The target was the UPF0260 protein IMCC3135_10325.

Target sequence: MSKGDRPFWEDLSLDDMSDEQWESLCDRCGRCCLQKLEDEDTEEVWFTRISCRQLNTQTGRCKDYAGRFQKVPDCLAVRPITAEKIRWLPVSCAYRKLAVGDPLESWHPLISGRSESVVEAGIGVAGQCVSENNIPVAEYFRYVVHWDEEGGD

Starting minibinder sequence: GTYLETVTFRRFYRIAKRLERNGISFISRFRVVDGKEYISAEYHDKYGETMIYRIRVPVINRQ

Predicted starting complex, target first:
């Protein structure tokens, strides 16, 4: 962090960011594209290693990011951020971190200066997930993941 | 008899893992009851009672 010139994510609310600033916060980890199970009574959200059909499981990136809402109408539109959306984002997600007042992780590309730090930190989903195409919803509970940074959640 | 309980996901997950550790076969099902979606685990306990534990889940698919 530069002295005397605070990074934009410390000066701006999420709602005030430009499109370029907003998109630069995404670490491209792919975790938000994993299927989730929500307990509607407690609102607890559990991530699985089952990916959206539009996620390339080898790269961990959406096959058509620009057209994602047309192909997956219920894809999470993270902007604008809301309390409900925060629950659907992984704890490691920059959008979630900033929304709750947490700092970005040391491995985040805006901090490290390198996109490779995400994979080096073990955050990405490339090679770590299976596509939803052949998995019945009743079996989703068998694919729950627990990431090391789940902390106080 | 039949025992049916809607549980938290945390408890459901612990039950399912216990059954798997002990080699107890169970059937998992997705059901819609009165517009609400459930995932259930069904098995017979050591006393022969049919046990059904289920969780409410939101619509996970894009509908």
């Amino acid at each position: 962090m530069s002295k005397g010139d605070r990074p934009f994510w410390e000066d701006l609310s999420l709602d005030d960011m430009s499109d370029e600033q907003w998109e630069s916060l995404c670490d491209r980890c792919g975790r938000c594209c994993l299927q989730k199970l929500e307990d509607e009574d407690t609102e607890e959200v559990w991530f699985t290693r089952i990916s959206c059909r539009q996620l390339n499981t080898q790269t961990g990136r959406c096959k058509d990011y620009a057209g994602r809402f047309q192909k997956v109408p219920d894809c999470l539109a993270v902007r604008p951020i809301t309390a409900e959306k925060i629950r659907w984002l992984p704890v490691s997600c920059a959008y979630r971190k900033l929304a709750v007042g947490d700092p970005l992780e040391s491995w985040h590309p805006l901090i490290s200066g390198r996109s490779e730090s995400v994979v080096e930190a073990g955050i990405g989903v490339a090679g770590q997930c299976v596509s939803e195409n052949n998995i019945p919803v009743a079996e989703y509970f068998r694919y729950v993941v627990h990431w090391d940074e789940e902390g106080g959640d | 008899g039949t025992y049916l309980e809607t549980v938290t996901f945390r408890r459901f997950y612990r039950i399912a893992k216990r059954l798997e550790r002990n080699g107890i076969s169970f059937i998992s099902r997705f059901r819609v009851v009165d517009g609400k979606e459930y995932i259930s685990a069904e098995y017979h306990d050591k006393y022969g009672e049919t046990m059904i534990y289920r969780i409410r889940v939101p619509v996970i698919n894009r509908q």

All structures and binding outcomes described here were computed rather than measured.

From what the model said, F26E likely diminished binding relative to the starting design. F26, in a binder loop, had rested against target F141 and R142, whereas the glutamate variant could not be placed reliably on the target. A carboxylate might in principle pair with R142, but the result suggested that a ring covering the phenylalanine and the arginine side chain suited this site better.

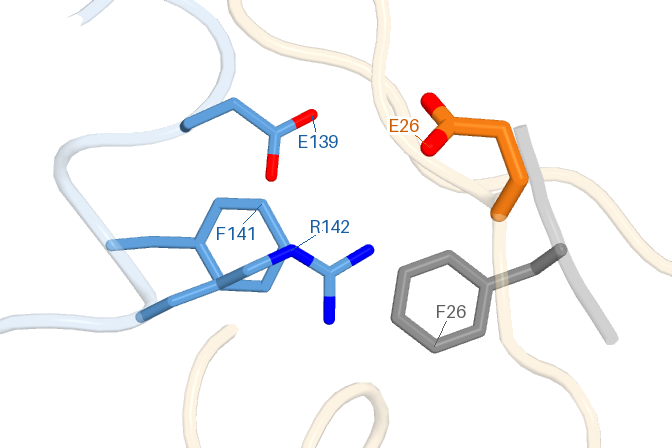
F26E is shown on the earlier design's pose near target E139, F141 and R142, with the old side chain gray, the new one orange and target residues blue. Here and below, any dashes link polar atoms that lie close in one sampled model; the text goes by what most predictions agree on, which may be fewer bonds.

The next variant, F12T, tended to worsen predicted binding greatly. In the starting design, F12 extended from the binder's helix to meet target F141. With threonine there, no dependable bound structure emerged. Threonine is short, partly polar and less favorable in helices, so it may have both removed the aromatic contact and unsettled the helix.

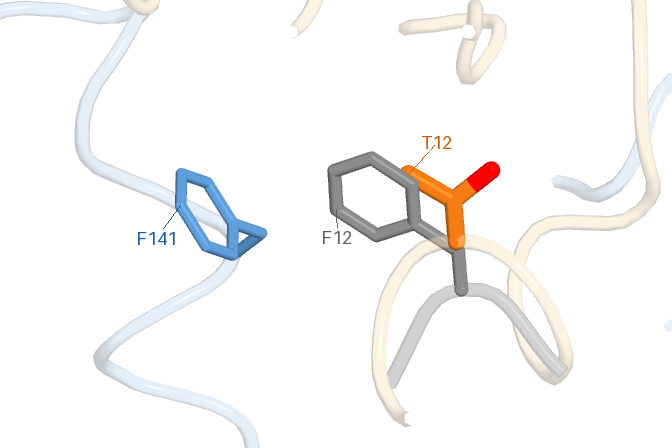
The F12T replacement is shown beside target F141.

For the S28A variant, the predicted affinity held roughly steady. S28, on binder strand 2, had formed a hydrogen bond with target E139 and touched F141. Alanine gave up that bond but lay against target A138 and F141, which suggested that the hydroxyl was dispensable. The replacement was not carried forward.

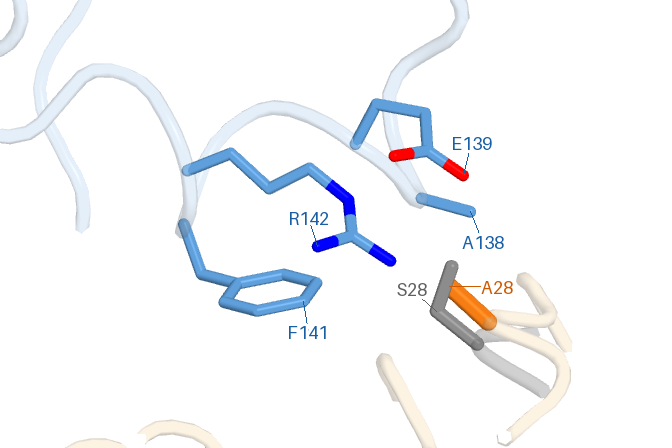
S28A is shown with target A138, E139, F141 and R142.

The expected effect of F9S on affinity was detrimental. F9, in the binder's helix, had been nestled among target L37, D39, W46, F141 and V144, with its backbone hydrogen-bonded to D39. The serine variant had no well-defined binding mode. Serine could still supply a backbone bond, so the likelier cause was the removal of a large ring from a mostly hydrophobic pocket.

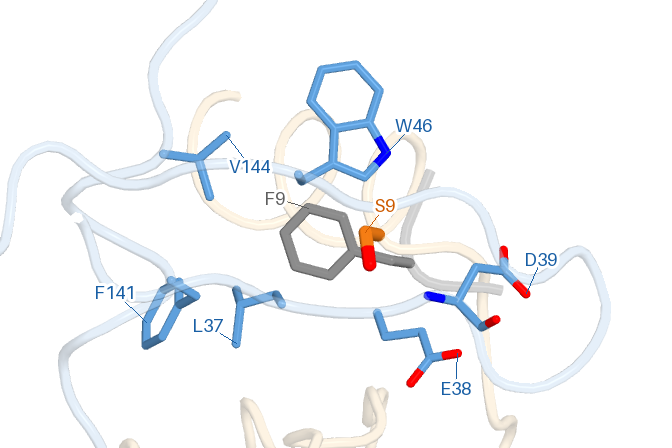
F9S is shown among target L37, E38, D39, W46, F141 and V144.

After F12V, the computed affinity for the target was lower. Valine kept this helix position nonpolar, yet the variant's placement was uncertain, and nothing could be identified that replaced the contact between binder F12 and target F141. The penalty was milder than with the similarly shaped threonine. Hydrophobic character therefore seemed to help, without making up for the reach and flat face of phenylalanine.

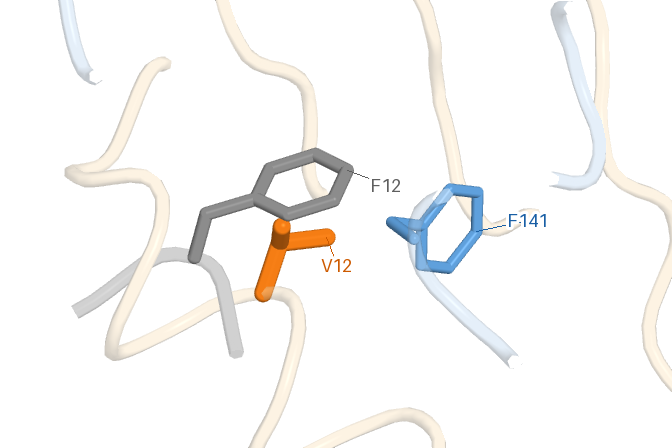
The F12V replacement is shown beside target F141.

With T8L swapped in, the design ended up a weaker binder in the predictions. T8, in the loop just ahead of the binder's helix, had only grazed target D39 and T42, and the leucine variant yielded no trustworthy complex. Such marginal contacts did not explain the loss. Threonine often caps the start of a helix, so a structural role was possible.

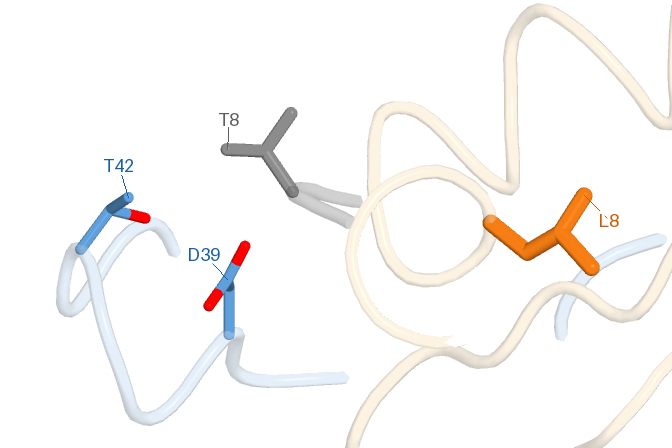
T8L is overlaid on the earlier design's pose near target D39 and T42.

According to the model, K36H likely enhanced binding by a large margin. The binder's K36, on strand 3, had made no lasting contact with the target, whereas histidine leaned on target E40 and hydrogen-bonded to it. Binder R56 also gained a backbone-to-backbone hydrogen bond with E40, while binder S28 lost its contacts with target E139 and F141. The compact imidazole ring probably held E40 better than a flexible lysine could, helping the neighboring backbones to pair. This variant became the best design so far, and the following variants were built on it.

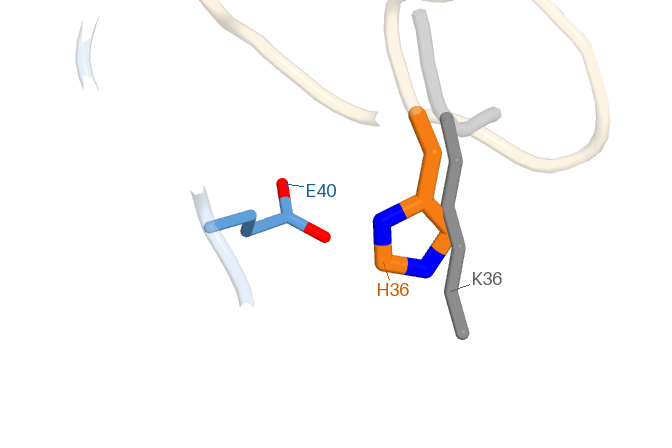
The binder's K36H replacement is shown beside target E40.

Next came R56E, which tended to worsen modelled binding severely. R56, on binder strand 4, had lain along target E40, paired with its backbone and formed salt bridges with target E40 and D41. No credible bound arrangement was found with glutamate. Reversing the charge beside these acidic residues presumably turned attraction into repulsion.

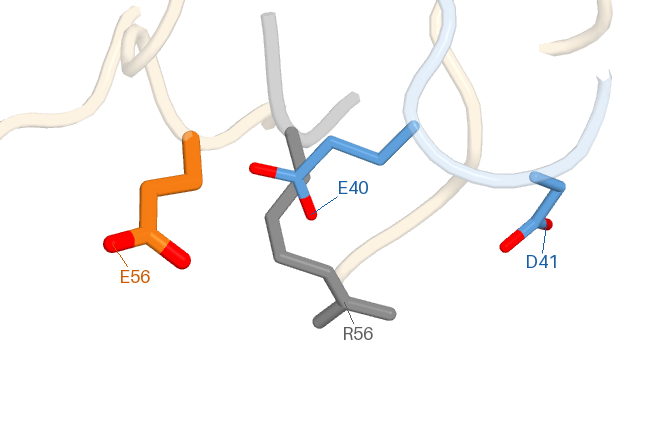
R56E is shown with target E40 and D41.

For the I60Y variant, the predicted affinity declined. I60, further along binder strand 4, had fitted against target K36 and W88 and shared a backbone hydrogen bond with that lysine. Tyrosine retained only the W88 contact. Binder R56 also lost its salt bridge to target E40, and binder V57 and Q63 parted from target L37 and W88, respectively. The larger ring appeared to disturb a strand that isoleucine had allowed to lie close to the target.

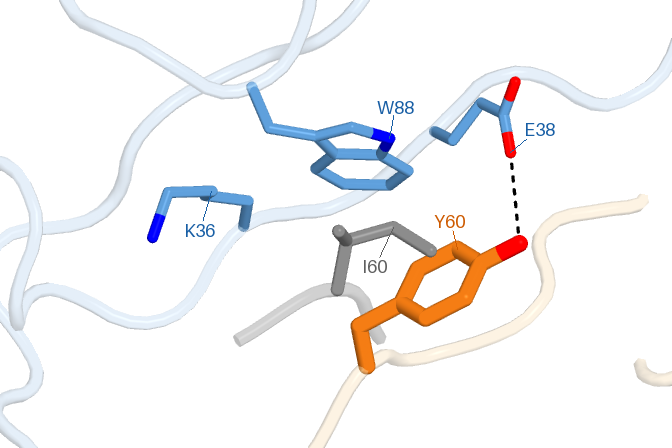
I60Y is shown with target K36, E38 and W88.

Essentially no effect on affinity was expected from S28A when it was made alongside H36. In this background, the strand 2 serine already lacked its hydrogen bond to target E139 and simply touched target A138, as did alanine. Binder Q63 lost contact with target W88 at no evident cost. Either small side chain again seemed adequate, and serine was retained.

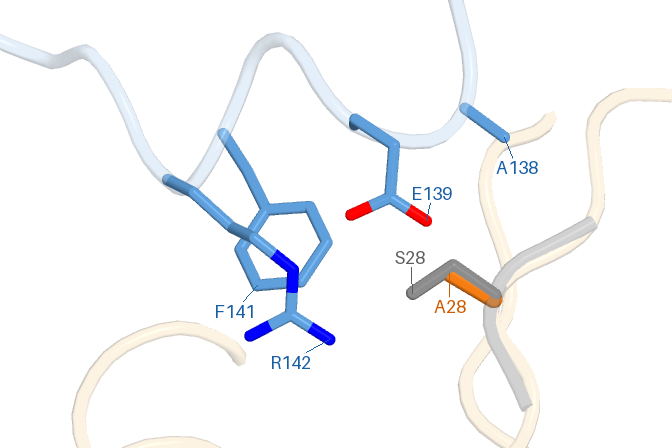
S28A in the H36 background is shown with target A138, E139, F141 and R142.

After S28N, the modelled affinity was much lower. Asparagine exchanged the serine's contact with target A138 for contact with F141 and a hydrogen bond to R142, and binder I60 newly reached target L37. However, target E40 lost its hydrogen bond to binder H36 and its backbone pairing with binder R56, and binder I39 separated from target F141. Since alanine had been tolerated, the larger polar side chain probably shifted the binder, gaining local interactions at the expense of more valuable ones around E40.

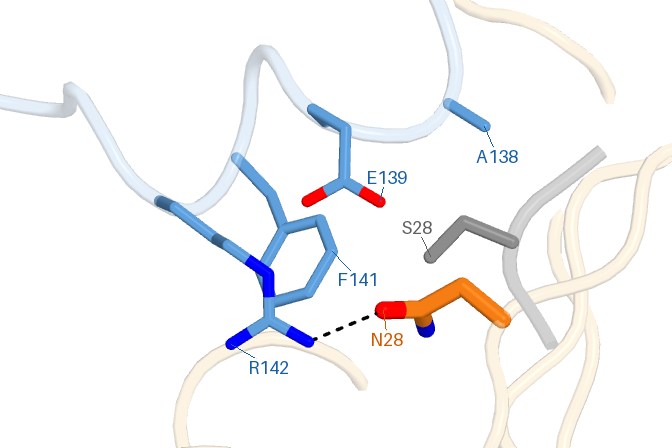
S28N is shown with target A138, E139, F141 and R142.

Swapping in R56S left a binder predicted to be weaker than the best design so far. Serine preserved the strand 4 backbone bond with target E40 and made its own hydrogen bond to that residue, but the arginine's packing and its salt bridges to target E40 and D41 were gone. Together with the larger loss for glutamate, this suggested that the acidic patch favored a long, positive side chain over a short, neutral one, and a negative one least.

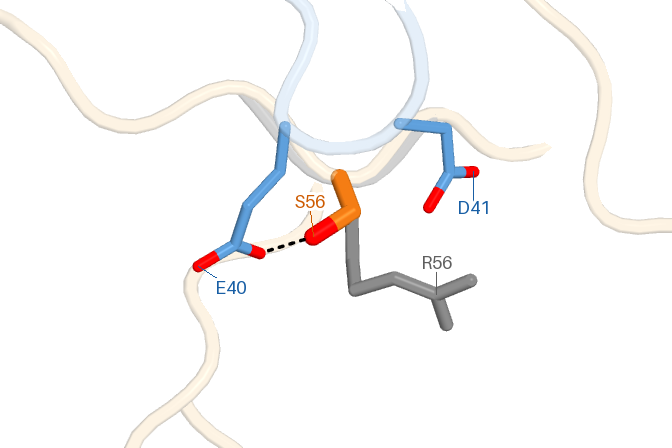
R56S is shown with target E40 and D41.

The model indicated that I60E likely diminished binding sharply. Glutamate only brushed target W88 and kept neither the isoleucine's packing against target K36 nor the backbone bond to it. As with tyrosine, binder R56 lost its salt bridge to target E40, and binder V57 and Q63 left target L37 and W88. New contacts from binder S28 to target E139 and F141, and from binder P58 to target E38, did not compensate. A carboxylate was probably a poor match for the nonpolar surface formed by the tryptophan ring and the lysine's hydrocarbon chain.

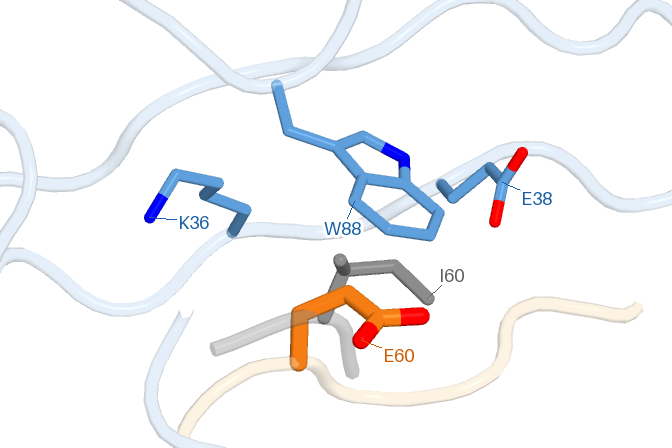
I60E is shown with target K36, E38 and W88.

Another variant, F12H, tended to worsen computed binding markedly. Histidine kept a ring at the helix position where phenylalanine had met target F141, but the complex could not be modelled with confidence. Imidazole is smaller and much more polar than a phenyl ring. Both polar replacements here fared worse than valine, which pointed to a need for hydrophobic bulk that aromaticity alone did not meet.

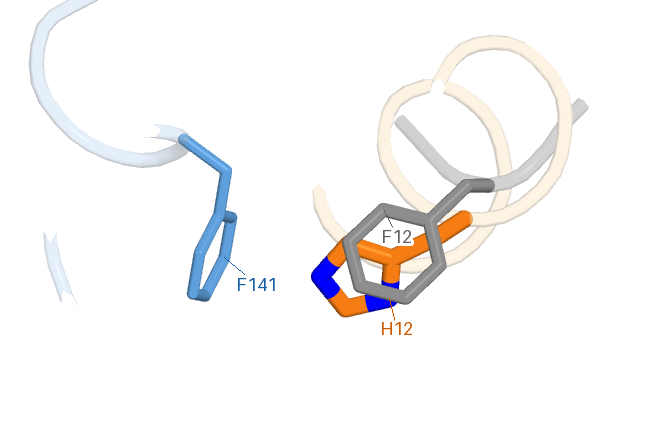
The F12H replacement is shown beside target F141.

For the V59M variant, the expected affinity declined. V59, on binder strand 4, had contacted target Q35 and Y140. Methionine kept Y140 but reached target V137 in place of Q35. Along the same strand, R56 lost its salt bridge to target E40, V57 its contact with target L37, and P58 its backbone bond with target E38. A short, beta-branched side chain may have kept this strand seated better than a long, flexible one.

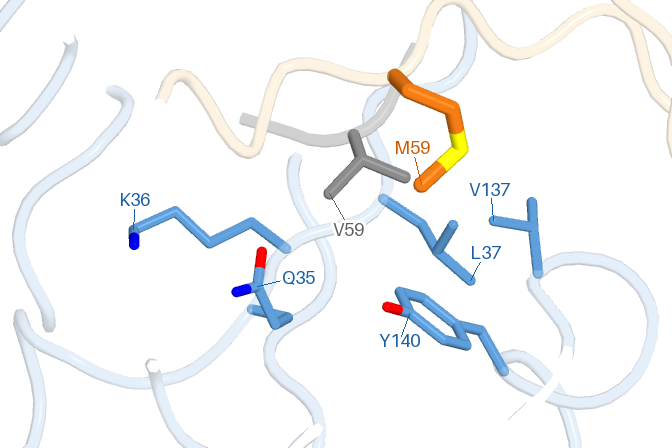
V59M is shown among target Q35, K36, L37, V137 and Y140.

The predicted effect of R62K on affinity was detrimental. R62, in the binder's C-terminal loop, had rested on target D74, whereas lysine lay against target W88. Binder S28 regained its hydrogen bond to target E139, but binder I39, V57 and Q63 lost their respective contacts with target F141, L37 and W88. Positive charge alone was apparently insufficient, and the broad guanidinium group may have helped position the tail.

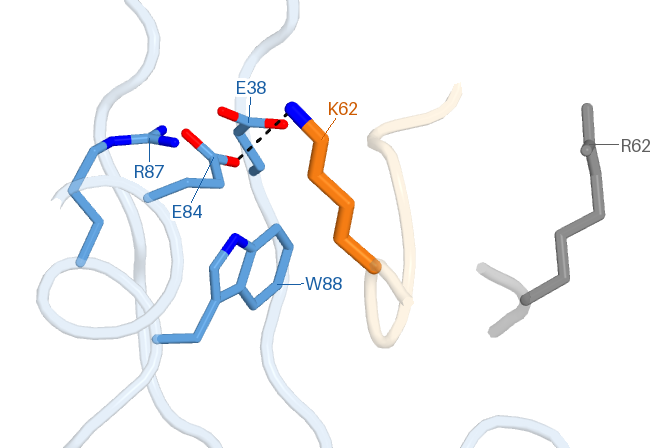
R62K is shown with the old binder laid onto the new pose, near target E38, E84, R87 and W88.

After P58R, the computed affinity for the target was higher. P58, on binder strand 4, had shared a backbone hydrogen bond with target E38. Arginine kept that bond, added a salt bridge to E38 and lay against target E40, although it also approached the like-charged target R87. Elsewhere, binder Y13 and I39 gained contacts with target W46 and L37, respectively, and binder N61 hydrogen-bonded to the backbone of target C32. The salt bridge from binder R56 to E40 was lost, as were the contacts of binder V57 with target E38 and binder Q63 with target W88. The new charge pair and added packing plausibly outweighed these costs, and the replacement was kept.

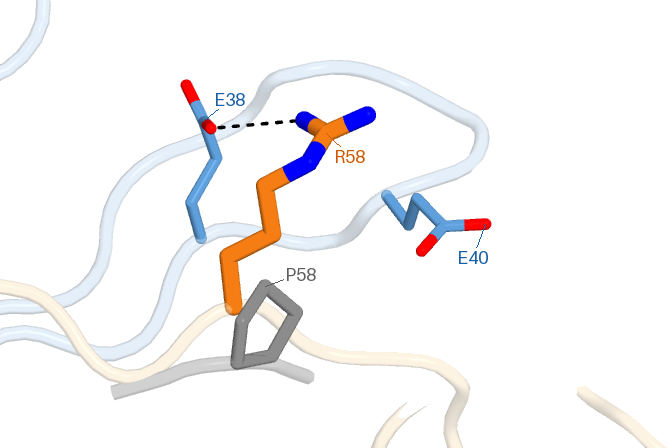
P58R is shown with target E38 and E40.

The best design overall combined K36H and P58R. It was predicted to bind far better than the starting design, and its interface was modelled with confidence.

Final minibinder sequence: GTYLETVTFRRFYRIAKRLERNGISFISRFRVVDGHEYISAEYHDKYGETMIYRIRVRVINRQ

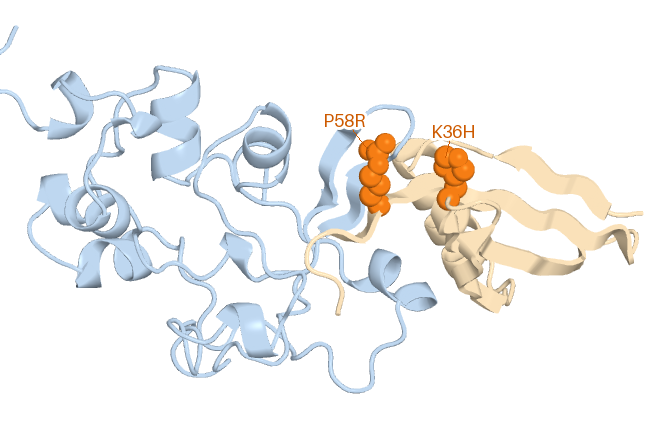
The final complex is shown with the target pale blue, the binder pale orange and the side chains introduced by K36H and P58R as orange spheres.

Overall, the predictions favored a binder that covered the hydrophobic surface around target F141 with phenylalanines at positions 9, 12 and 26. Nearby, binder position 28 was best kept small, as serine or alanine. Facing the target's acidic E38, E40 and D41, the preferred residues were histidine at binder position 36 and arginine at 56 and 58. Backbone pairing between binder strand 4 and target K36, E38 and E40 appeared best supported by compact, beta-branched hydrophobic residues, valine at 59 and isoleucine at 60. Binder T8 and R62 were also worth retaining, for less certain reasons. The predictions argued against smaller or polar substitutes for those phenylalanines, asparagine at 28, loss of positive charge at 56, longer side chains at 59 or 60, and especially glutamate at 56 or 60.